Q: The target is an HTH marR-type domain-containing protein, and the binder is a small helical protein of 65 residues.
Target: MILNRVSAALARSGRIADTAIREALAARGLKPGHAHVLSLLAERGRLSQRALLEELGVDPSVLVTLLNVLEDRGLVTRRRDPRDRRRHIVEISADGVALVAEVDEAVLAVEKELFADLDQEEVRTLRALLDRIAAADARACTE
Starting binder: QKLRGLSEEQRERALRFFRFFARLYERRRRRRGGDEEDPEELERFRRLFEAAMAIFMKRLEAENQ

Co-folded model of the target and the binder:
């Protein structure tokens, strides 16, 4: 049962990290879905609601709820698509970019504490291993 | 001049914000691949960064109050 012990440790560590990250986000009035939308927009620029749905993998009603919260806080704006005025293009605002930067700092602080007993090489290796696990699962699901 | 009132820790945070922007800008350019870069979108991104930096710096200064 060695594989199960590693998987149990991974699940426990993942829950600890998820809790700490959710608390840091909550301190700024955000849920993980909000942070994910803001991060995508900061990295990609303007995106349609369809593109956001594809990236997030959530129901349309969930995305609408996320966007309503973000827009009400002035973190994103929605504009009509010039090619199809029934569709909207979503943009991050300057306040949204500033908040993403603050969130990045907060997550960095969480990671500093979480990985306090690991050096930088160990953290890089951990990230690479986790990425390999995630990539294998994504291929199995989409193929 | 605006950096004058900031602590060393605050200056390091400002530098991390600038590096965060630089990384985003590079990703925007590289993500387009061999496609021609849209100068208007890059200019919009630059203006967005400048406004966001102003907001971030104002918040750092408020911490000293």
């Amino acid at each position: 049962m060695i594989l199960n012990r590693v998987s149990a440790a991974l699940a426990r560590s993942g829950r600890i990290a998820d809790t700490a990250i959710r608390e840091a986000l909550a301190a700024r009035g955000l849920k993980p879905g909000h942070a994910h939308v803001l991060s995508l927009l900061a990295e990609r620029g303007r995106l349609s609601q369809r593109a956001l749905l594809e990236e997030l993998g959530v129901d349309p009603s969930v995305l609408v709820t996320l966007l309503n919260v973000l827009e009400d806080r002035g973190l994103v704006t929605r504009r009509r698509d010039p090619r199809d005025r029934r569709r909207h293009i979503v943009e991050i605002s300057a306040d949204g970019v500033a908040l993403v930067a603050e969130v990045d700092e907060a997550v960095l602080a969480v990671e500093k504490e979480l990985f306090a007993d690991l050096d930088q090489e160990e953290v890089r290796t951990l990230r690479a291993l986790l990425d390999r696990i995630a990539a294998a699962d994504a291929r199995a699901c989409t193929e | 001049q605006k950096l004058r009132g900031l602590s060393e820790e605050q200056r390091e945070r400002a530098l991390r914000f600038f590096r965060f922007f630089a990384r985003l800008y590079e990703r925007r350019r590289r993500r387009r691949g061999g496609d021609e870069e849209d100068p208007e979108e890059l200019e919009r991104f630059r203006r967005l960064f400048e406004a966001a930096m102003a907001i971030f710096m104002k918040r750092l200064e408020a911490e000293n109050q």
What is this target, and where does the binder sit?

A: MarR-family proteins are typically DNA-binding transcription regulators. The site combines target residues 41 to 46 with the long helix from Ala94 to Leu108. Its middle is small and greasy (Ala94, Val97, Ala98, Ala101), while its rim is charged: Glu43, Asp95, Glu102 and Glu105 are acidic, Arg44 and Arg46 basic. The binder lays two helices here. Every structure and every verdict on binding in this discussion is calculated, not measured, so whether any design really binds is unknown.

Q: The first round makes two mutations in helix 1, E26R and R28K. What do they replace?

A: Binder Glu26 has no steady target contact, while binder Arg28 lies against the target's Arg44. The pair comes out plainly behind in the prediction, so the starting binder remains the working design. Arg26 still finds no partner, and Lys28 hydrogen-bonds to the backbone of the target's Arg44. The contacts don't explain the loss.

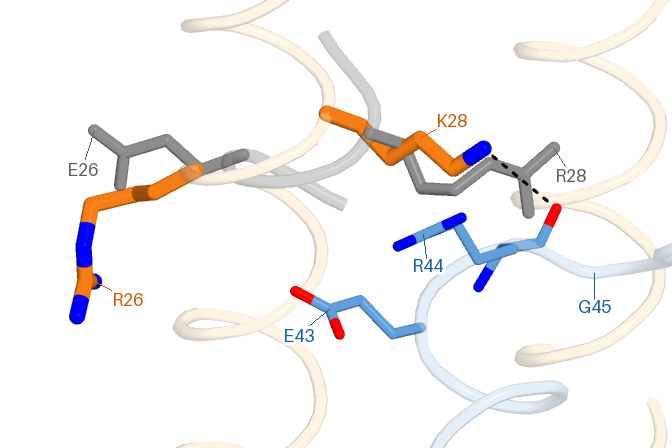
E26R and R28K, old side chains gray and new ones orange, near the target's Glu43, Arg44 and Gly45 in blue. The close-ups each come from a single predicted structure, whose polar contacts are dashed; some don't hold up in repeat predictions, and the text doesn't count them.

Q: What about A51G, in helix 2?

A: Binder Ala51 only grazes the target's Ala94. The prediction barely moves, and the working design is kept. Gly51 grazes the same residue, and binder Arg28 gains a hydrogen bond to the backbone of the target's Ala42. Removing one small methyl group probably costs little where contact is so light.

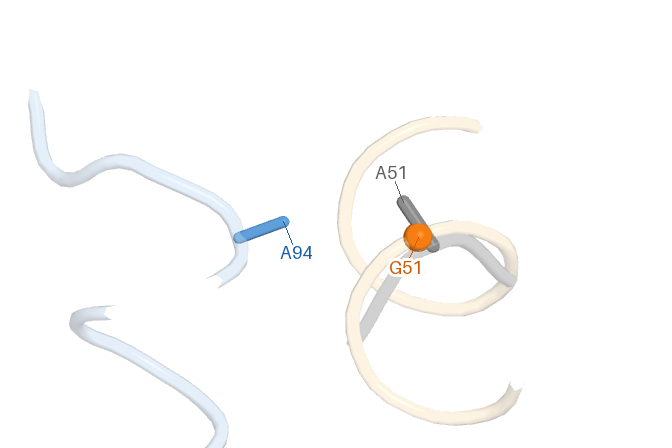
A51G beside the target's Ala94.

Q: Next come F45P and L48F together, both in helix 2.

A: Binder Phe45 lightly touches the target's Ala42; binder Leu48 sits on Ser93, Ala94 and Val97. The double mutation is expected to reduce affinity greatly and is dropped. The model finds no dependable placement for it, so its new contacts can't be read. Proline tends to disrupt helices, a likely contributor, but the two changes aren't separated.

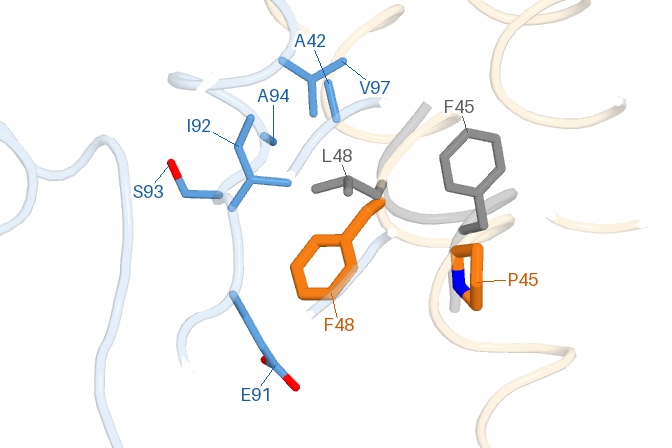
F45P and L48F, with the target's Ala42, Glu91, Ile92, Ser93, Ala94 and Val97.

Q: And F20L/R28K/F45Y?

A: Binder Phe20 covers the target's Val100, Ala101 and Asp104, Arg28 lies on Arg44, and Phe45 touches Ala42 lightly. This triple comes out plainly ahead in the prediction and becomes the working design. Tyr45 now hydrogen-bonds to the backbone of the target's Ala42 and Glu43, and Lys28 to that of Arg44, while Leu20 has no steady contact. Tyrosine's hydroxyl may help, since phenylalanine can't make such bonds, but the three changes share the credit.

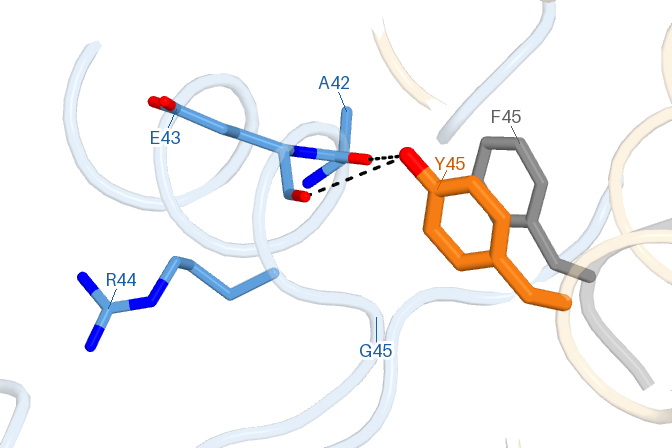
F45Y beside the target's Ala42, Glu43, Arg44 and Gly45.

Q: How does R13Y/L24K fare, with both changes in helix 1?

A: Binder Arg13 makes a salt bridge with the target's Glu105, and binder Leu24 rests on Glu43. Predicted affinity falls sharply, and the working design stands. The variant has no reliable modelled pose. Tyrosine can't replace arginine's positive charge, which may be part of the problem; the lysine's share is unknown.

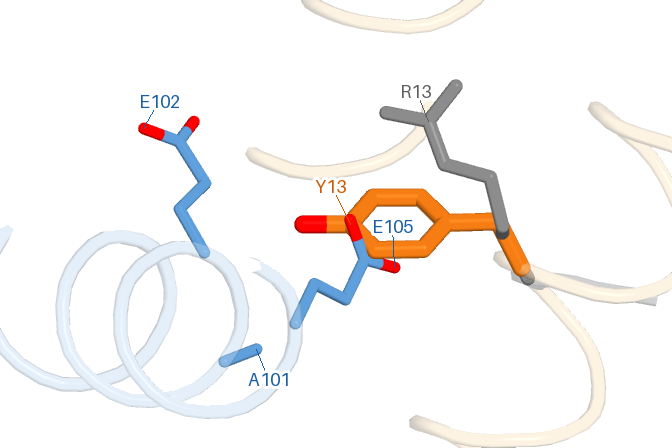
R13Y laid onto the earlier design's pose, near the target's Ala101, Glu102 and Glu105.

Q: Then R44Q/I55H, in helix 2?

A: Binder Arg44 lies along the target's Arg46, an awkward pairing of like charges. Binder Ile55 sits on Ala94, Asp95 and Ala98. The pair comes out far behind, so neither mutation is kept. Again no pose can be trusted. Histidine is more polar than isoleucine and probably suits the greasy patch less well, though R44Q is tested alongside it.

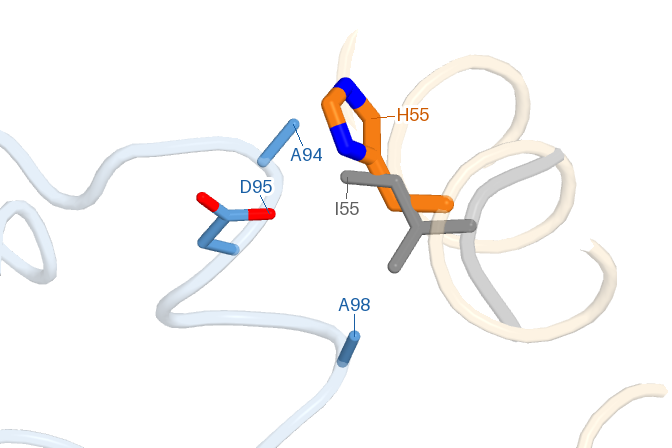
I55H beside the target's Ala94, Asp95 and Ala98.

Q: What does E41R do on its own?

A: Binder Glu41, in helix 2, forms a salt bridge with the target's Arg46. Reversing its charge is expected to reduce affinity greatly, and Glu41 is retained. Arg41 loses that partner and ends up near another positive residue, the target's Arg83. Repulsion between like charges is the likely reason.

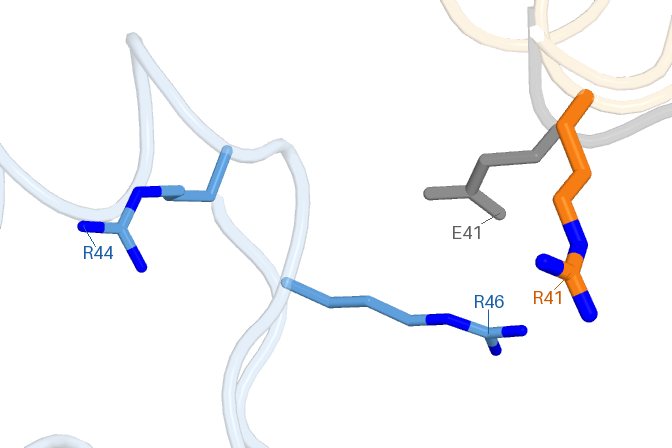
E41R near the target's Arg44 and Arg46.

Q: And L24F/E61L, one change in each helix?

A: Binder Leu24 touches the target's Glu43; binder Glu61 has no steady contact. The pair comes out plainly ahead, so both mutations enter the working design. Phe24 reaches Ala42 as well as Glu43, while Leu61 still touches nothing steadily. The larger aromatic ring may cover more of the target, but E61L can't be excluded as a contributor.

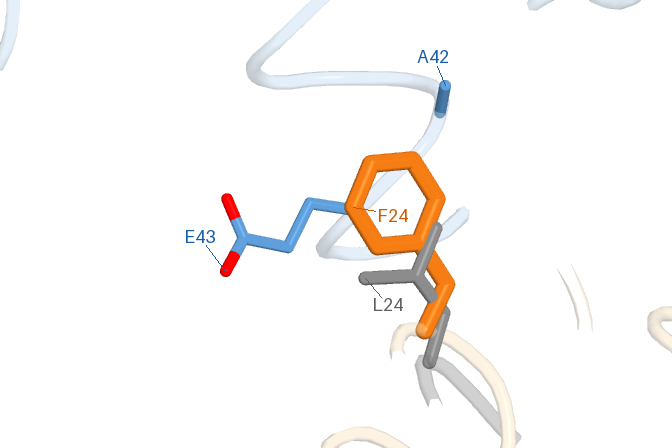
L24F beside the target's Ala42 and Glu43.

Q: Now F24V/E41Y/R44A?

A: Binder Phe24 covers the target's Ala42 and Glu43, Glu41 holds its salt bridge with Arg46, and binder Arg44 lies on Arg46. The triple comes out far behind and is set aside. Val24 keeps only Glu43, and Ala44 has no steady contact. Tyr41 touches Arg46 and hydrogen-bonds to the backbone of the target's Arg44, but being neutral it can't restore the salt bridge. That loss may matter, though the round can't isolate it.

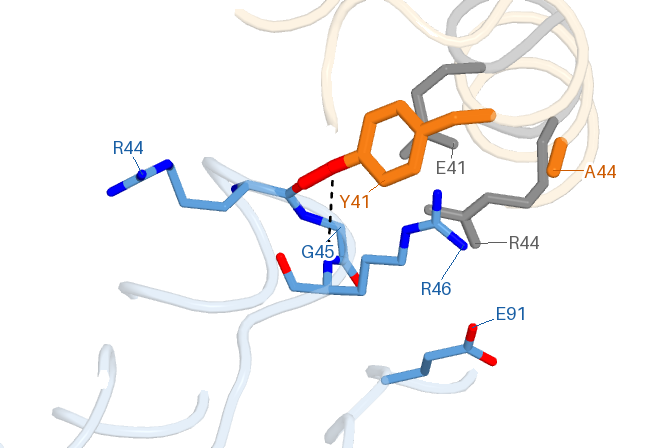
E41Y and R44A near the target's Arg44, Gly45, Arg46 and Glu91.

Q: How about E41W alone?

A: The residue replaced is again the Glu41 that pairs with the target's Arg46. Predicted affinity drops heavily, and the glutamate stays. Trp41 finds no steady contact, and binder Lys28 loses its hold on the target's Arg44, although Leu20 gains Asp104. Tryptophan is large but uncharged, so the lost salt bridge is a plausible cause.

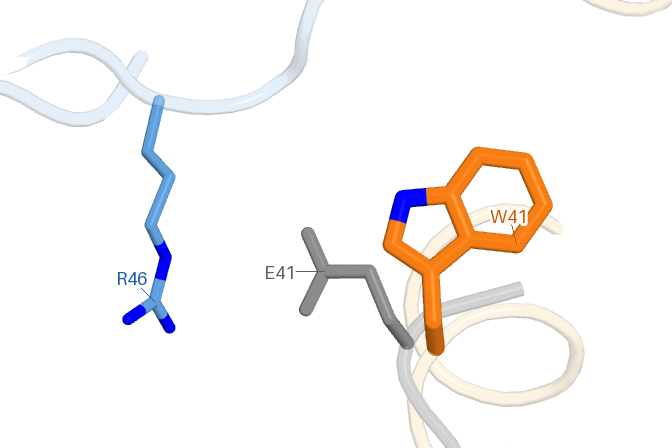
E41W near the target's Arg46.

Q: What of F17Q/I55T/R59L?

A: Binder Phe17 touches the target's Ala101, Ile55 sits on Ala94, Asp95 and Ala98, and Arg59 makes salt bridges with Asp95 and Glu102. Together the changes are expected to reduce affinity greatly, and the working design is unchanged. No trustworthy pose emerges. Leucine can't carry arginine's charge to those acids, one likely cost among three possible ones.

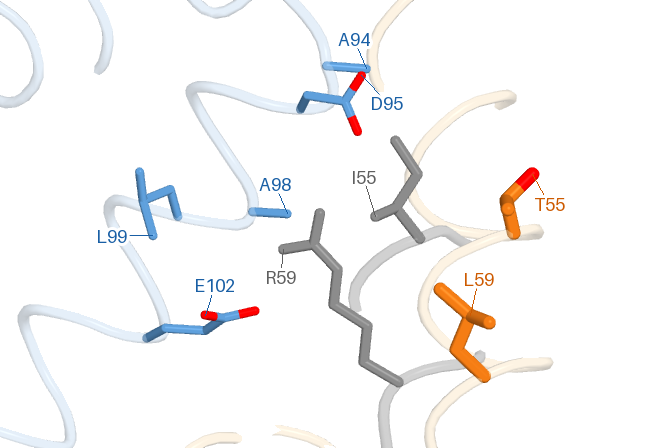
I55T and R59L laid onto the earlier design's pose, with the target's Ala94, Asp95, Ala98, Leu99 and Glu102.

Q: And F24L/K28R, in helix 1?

A: Binder Phe24 rests on the target's Ala42 and Glu43; Lys28 lies on Arg44 and hydrogen-bonds to its backbone. The pair comes out plainly behind, so Phe24 and Lys28 stay. Yet both new residues keep the same listed partners, and the contacts don't explain the drop.

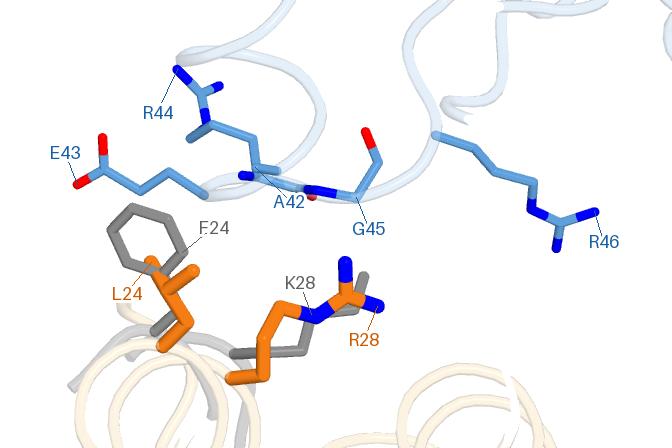
F24L and K28R beside the target's Ala42, Glu43, Arg44, Gly45 and Arg46.

Q: Next, R44E/L48E in helix 2?

A: Binder Arg44 lies near the like-charged Arg46 of the target, while Leu48 covers Ser93, Ala94 and Val97. The prediction falls far behind, and both mutations are rejected. The variant lacks a dependable pose. A charged glutamate probably sits poorly at 48, against alanine and valine, though R44E may contribute too.

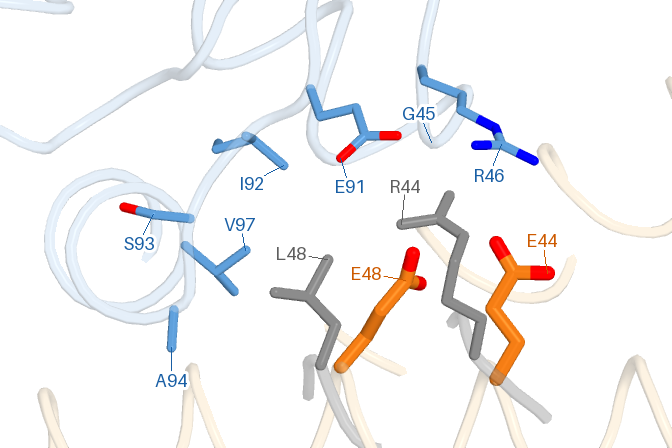
R44E and L48E laid onto the earlier design's pose, with the target's Gly45, Arg46, Glu91, Ile92, Ser93, Ala94 and Val97.

Q: What happens with R13H/F24N/I55N?

A: Binder Arg13 pairs with the target's Glu105, Phe24 covers Ala42 and Glu43, and Ile55 sits on Ala94, Asp95 and Ala98. This triple is expected to reduce affinity greatly and goes no further. Its pose is unreliable. Asparagine is small and polar, likely a poor stand-in for either greasy residue, but the three effects are tangled.

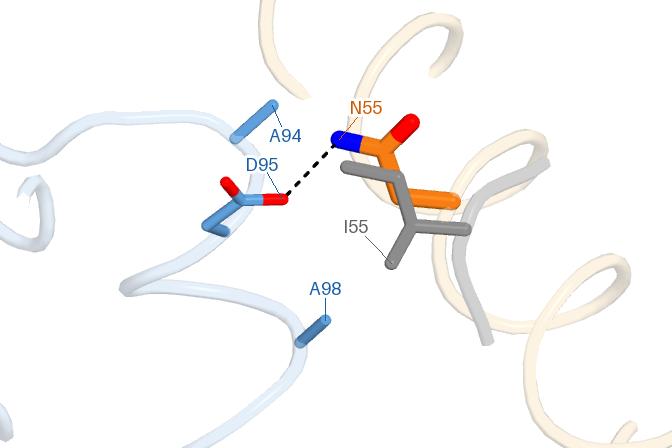
I55N beside the target's Ala94, Asp95 and Ala98.

Q: And L20S by itself?

A: In the working design, binder Leu20 touches the target's Ala101. The single mutation comes out far behind, and Leu20 remains. Ser20 has no steady contact, and nearby holds go too: Phe24 on Ala42, Arg27's salt bridge with Glu43, and Lys28's hydrogen bond to the backbone of Arg44. Serine is probably too small and polar for this greasy spot.

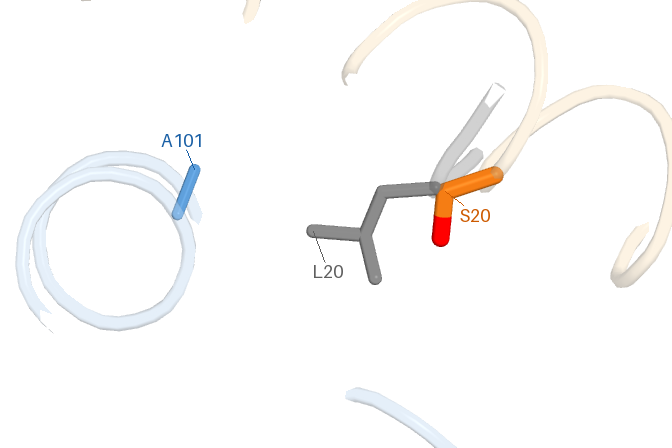
L20S near the target's Ala101.

Q: How does Y45R/I55F do?

A: Binder Tyr45 hydrogen-bonds to the backbone of the target's Ala42 and touches Gly45; Ile55 sits on Ala94, Asp95 and Ala98. The pair comes out far behind, leaving the working design as it is. Arg45 keeps the Ala42 bond but not Gly45, and Phe55 keeps only Ala94. Binder Leu20 and Phe21 gain contacts, which don't rescue it. Phenylalanine's bulk may fit poorly at 55, though Y45R could also be responsible.

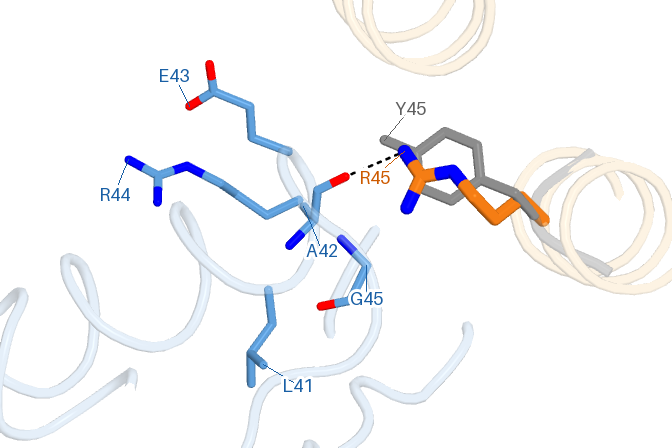
Y45R beside the target's Leu41, Ala42, Glu43, Arg44 and Gly45.

Q: What about F17A alone?

A: Binder Phe17, in helix 1, touches the target's Ala101. Trimming it comes out plainly ahead in the prediction, and F17A joins the working design. Ala17 only skims Ala101, but binder Phe21 now reaches Val97 and Ala101, and Leu20 reaches Asp104. The smaller side chain may leave its neighbors room to settle.

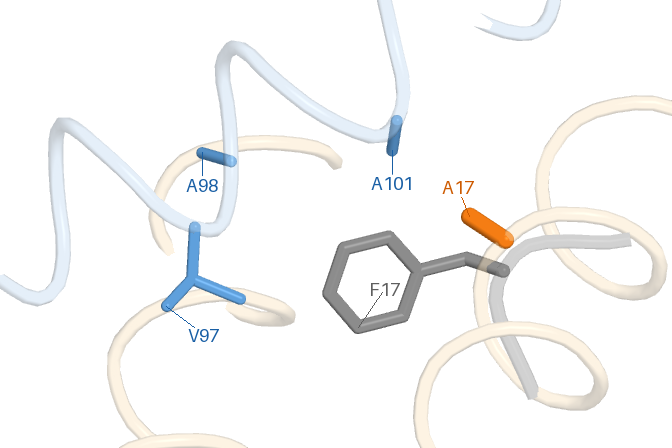
F17A near the target's Val97, Ala98 and Ala101.

Q: And R29A/R30A/A51E?

A: Binder Arg29 and Arg30 have no steady target contacts, and Ala51 just brushes Ala94. Predicted affinity is essentially unchanged, so the working design carries on without them. Glu51 rests more fully on Ala94, while Tyr45 trades its hydrogen bonds to the backbone of the target's Ala42 and Glu43 for one to Arg46. Gains and losses may roughly cancel.

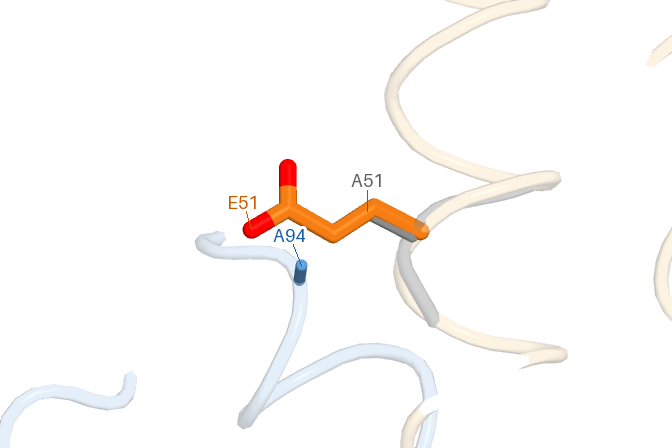
A51E beside the target's Ala94.

Q: Which design leads overall, then?

A: The working design with F17A, F20L, L24F, R28K, F45Y and E61L leads, and it comes out far ahead of the starting binder in the prediction.
Best design: QKLRGLSEEQRERALRAFRLFARFYERKRRRRGGDEEDPEELERYRRLFEAAMAIFMKRLLAENQ

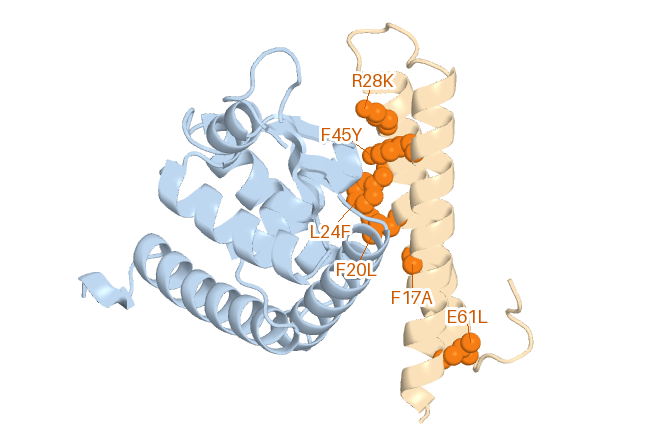
The whole complex, target pale blue and binder pale orange, with side chains that differ from the start as orange spheres.

Q: What does this target want from a binder?

A: The predictions favor greasy side chains over the target's alanine and valine patch, ringed by charges that match its rim. At binder position 20, leucine is favored over serine, a clear result because L20S is tested alone. Leucine at 48 and isoleucine at 55 also look worth keeping: every replacement tried falls far behind, though always in company. Phenylalanine seems to suit 24, and tyrosine 45, with the same caveat. At 17, small alanine beats phenylalanine in a direct test.

For charge, Glu41 is the firmest lesson: arginine and tryptophan each fail badly alone, so the predictions favor keeping an acid opposite the target's Arg46. Arg13, Arg27 and Arg59 face target acids; changes at 13 and 59 fare badly only within groups, and 27 is never varied. The choice between lysine and arginine at 28 stays unsettled, as does the role of binder Arg44. Position 51 tolerates glycine, and apparently glutamate. What the predictions advise against is polar residues in the greasy center, and losing or reversing charges that pair across the rim.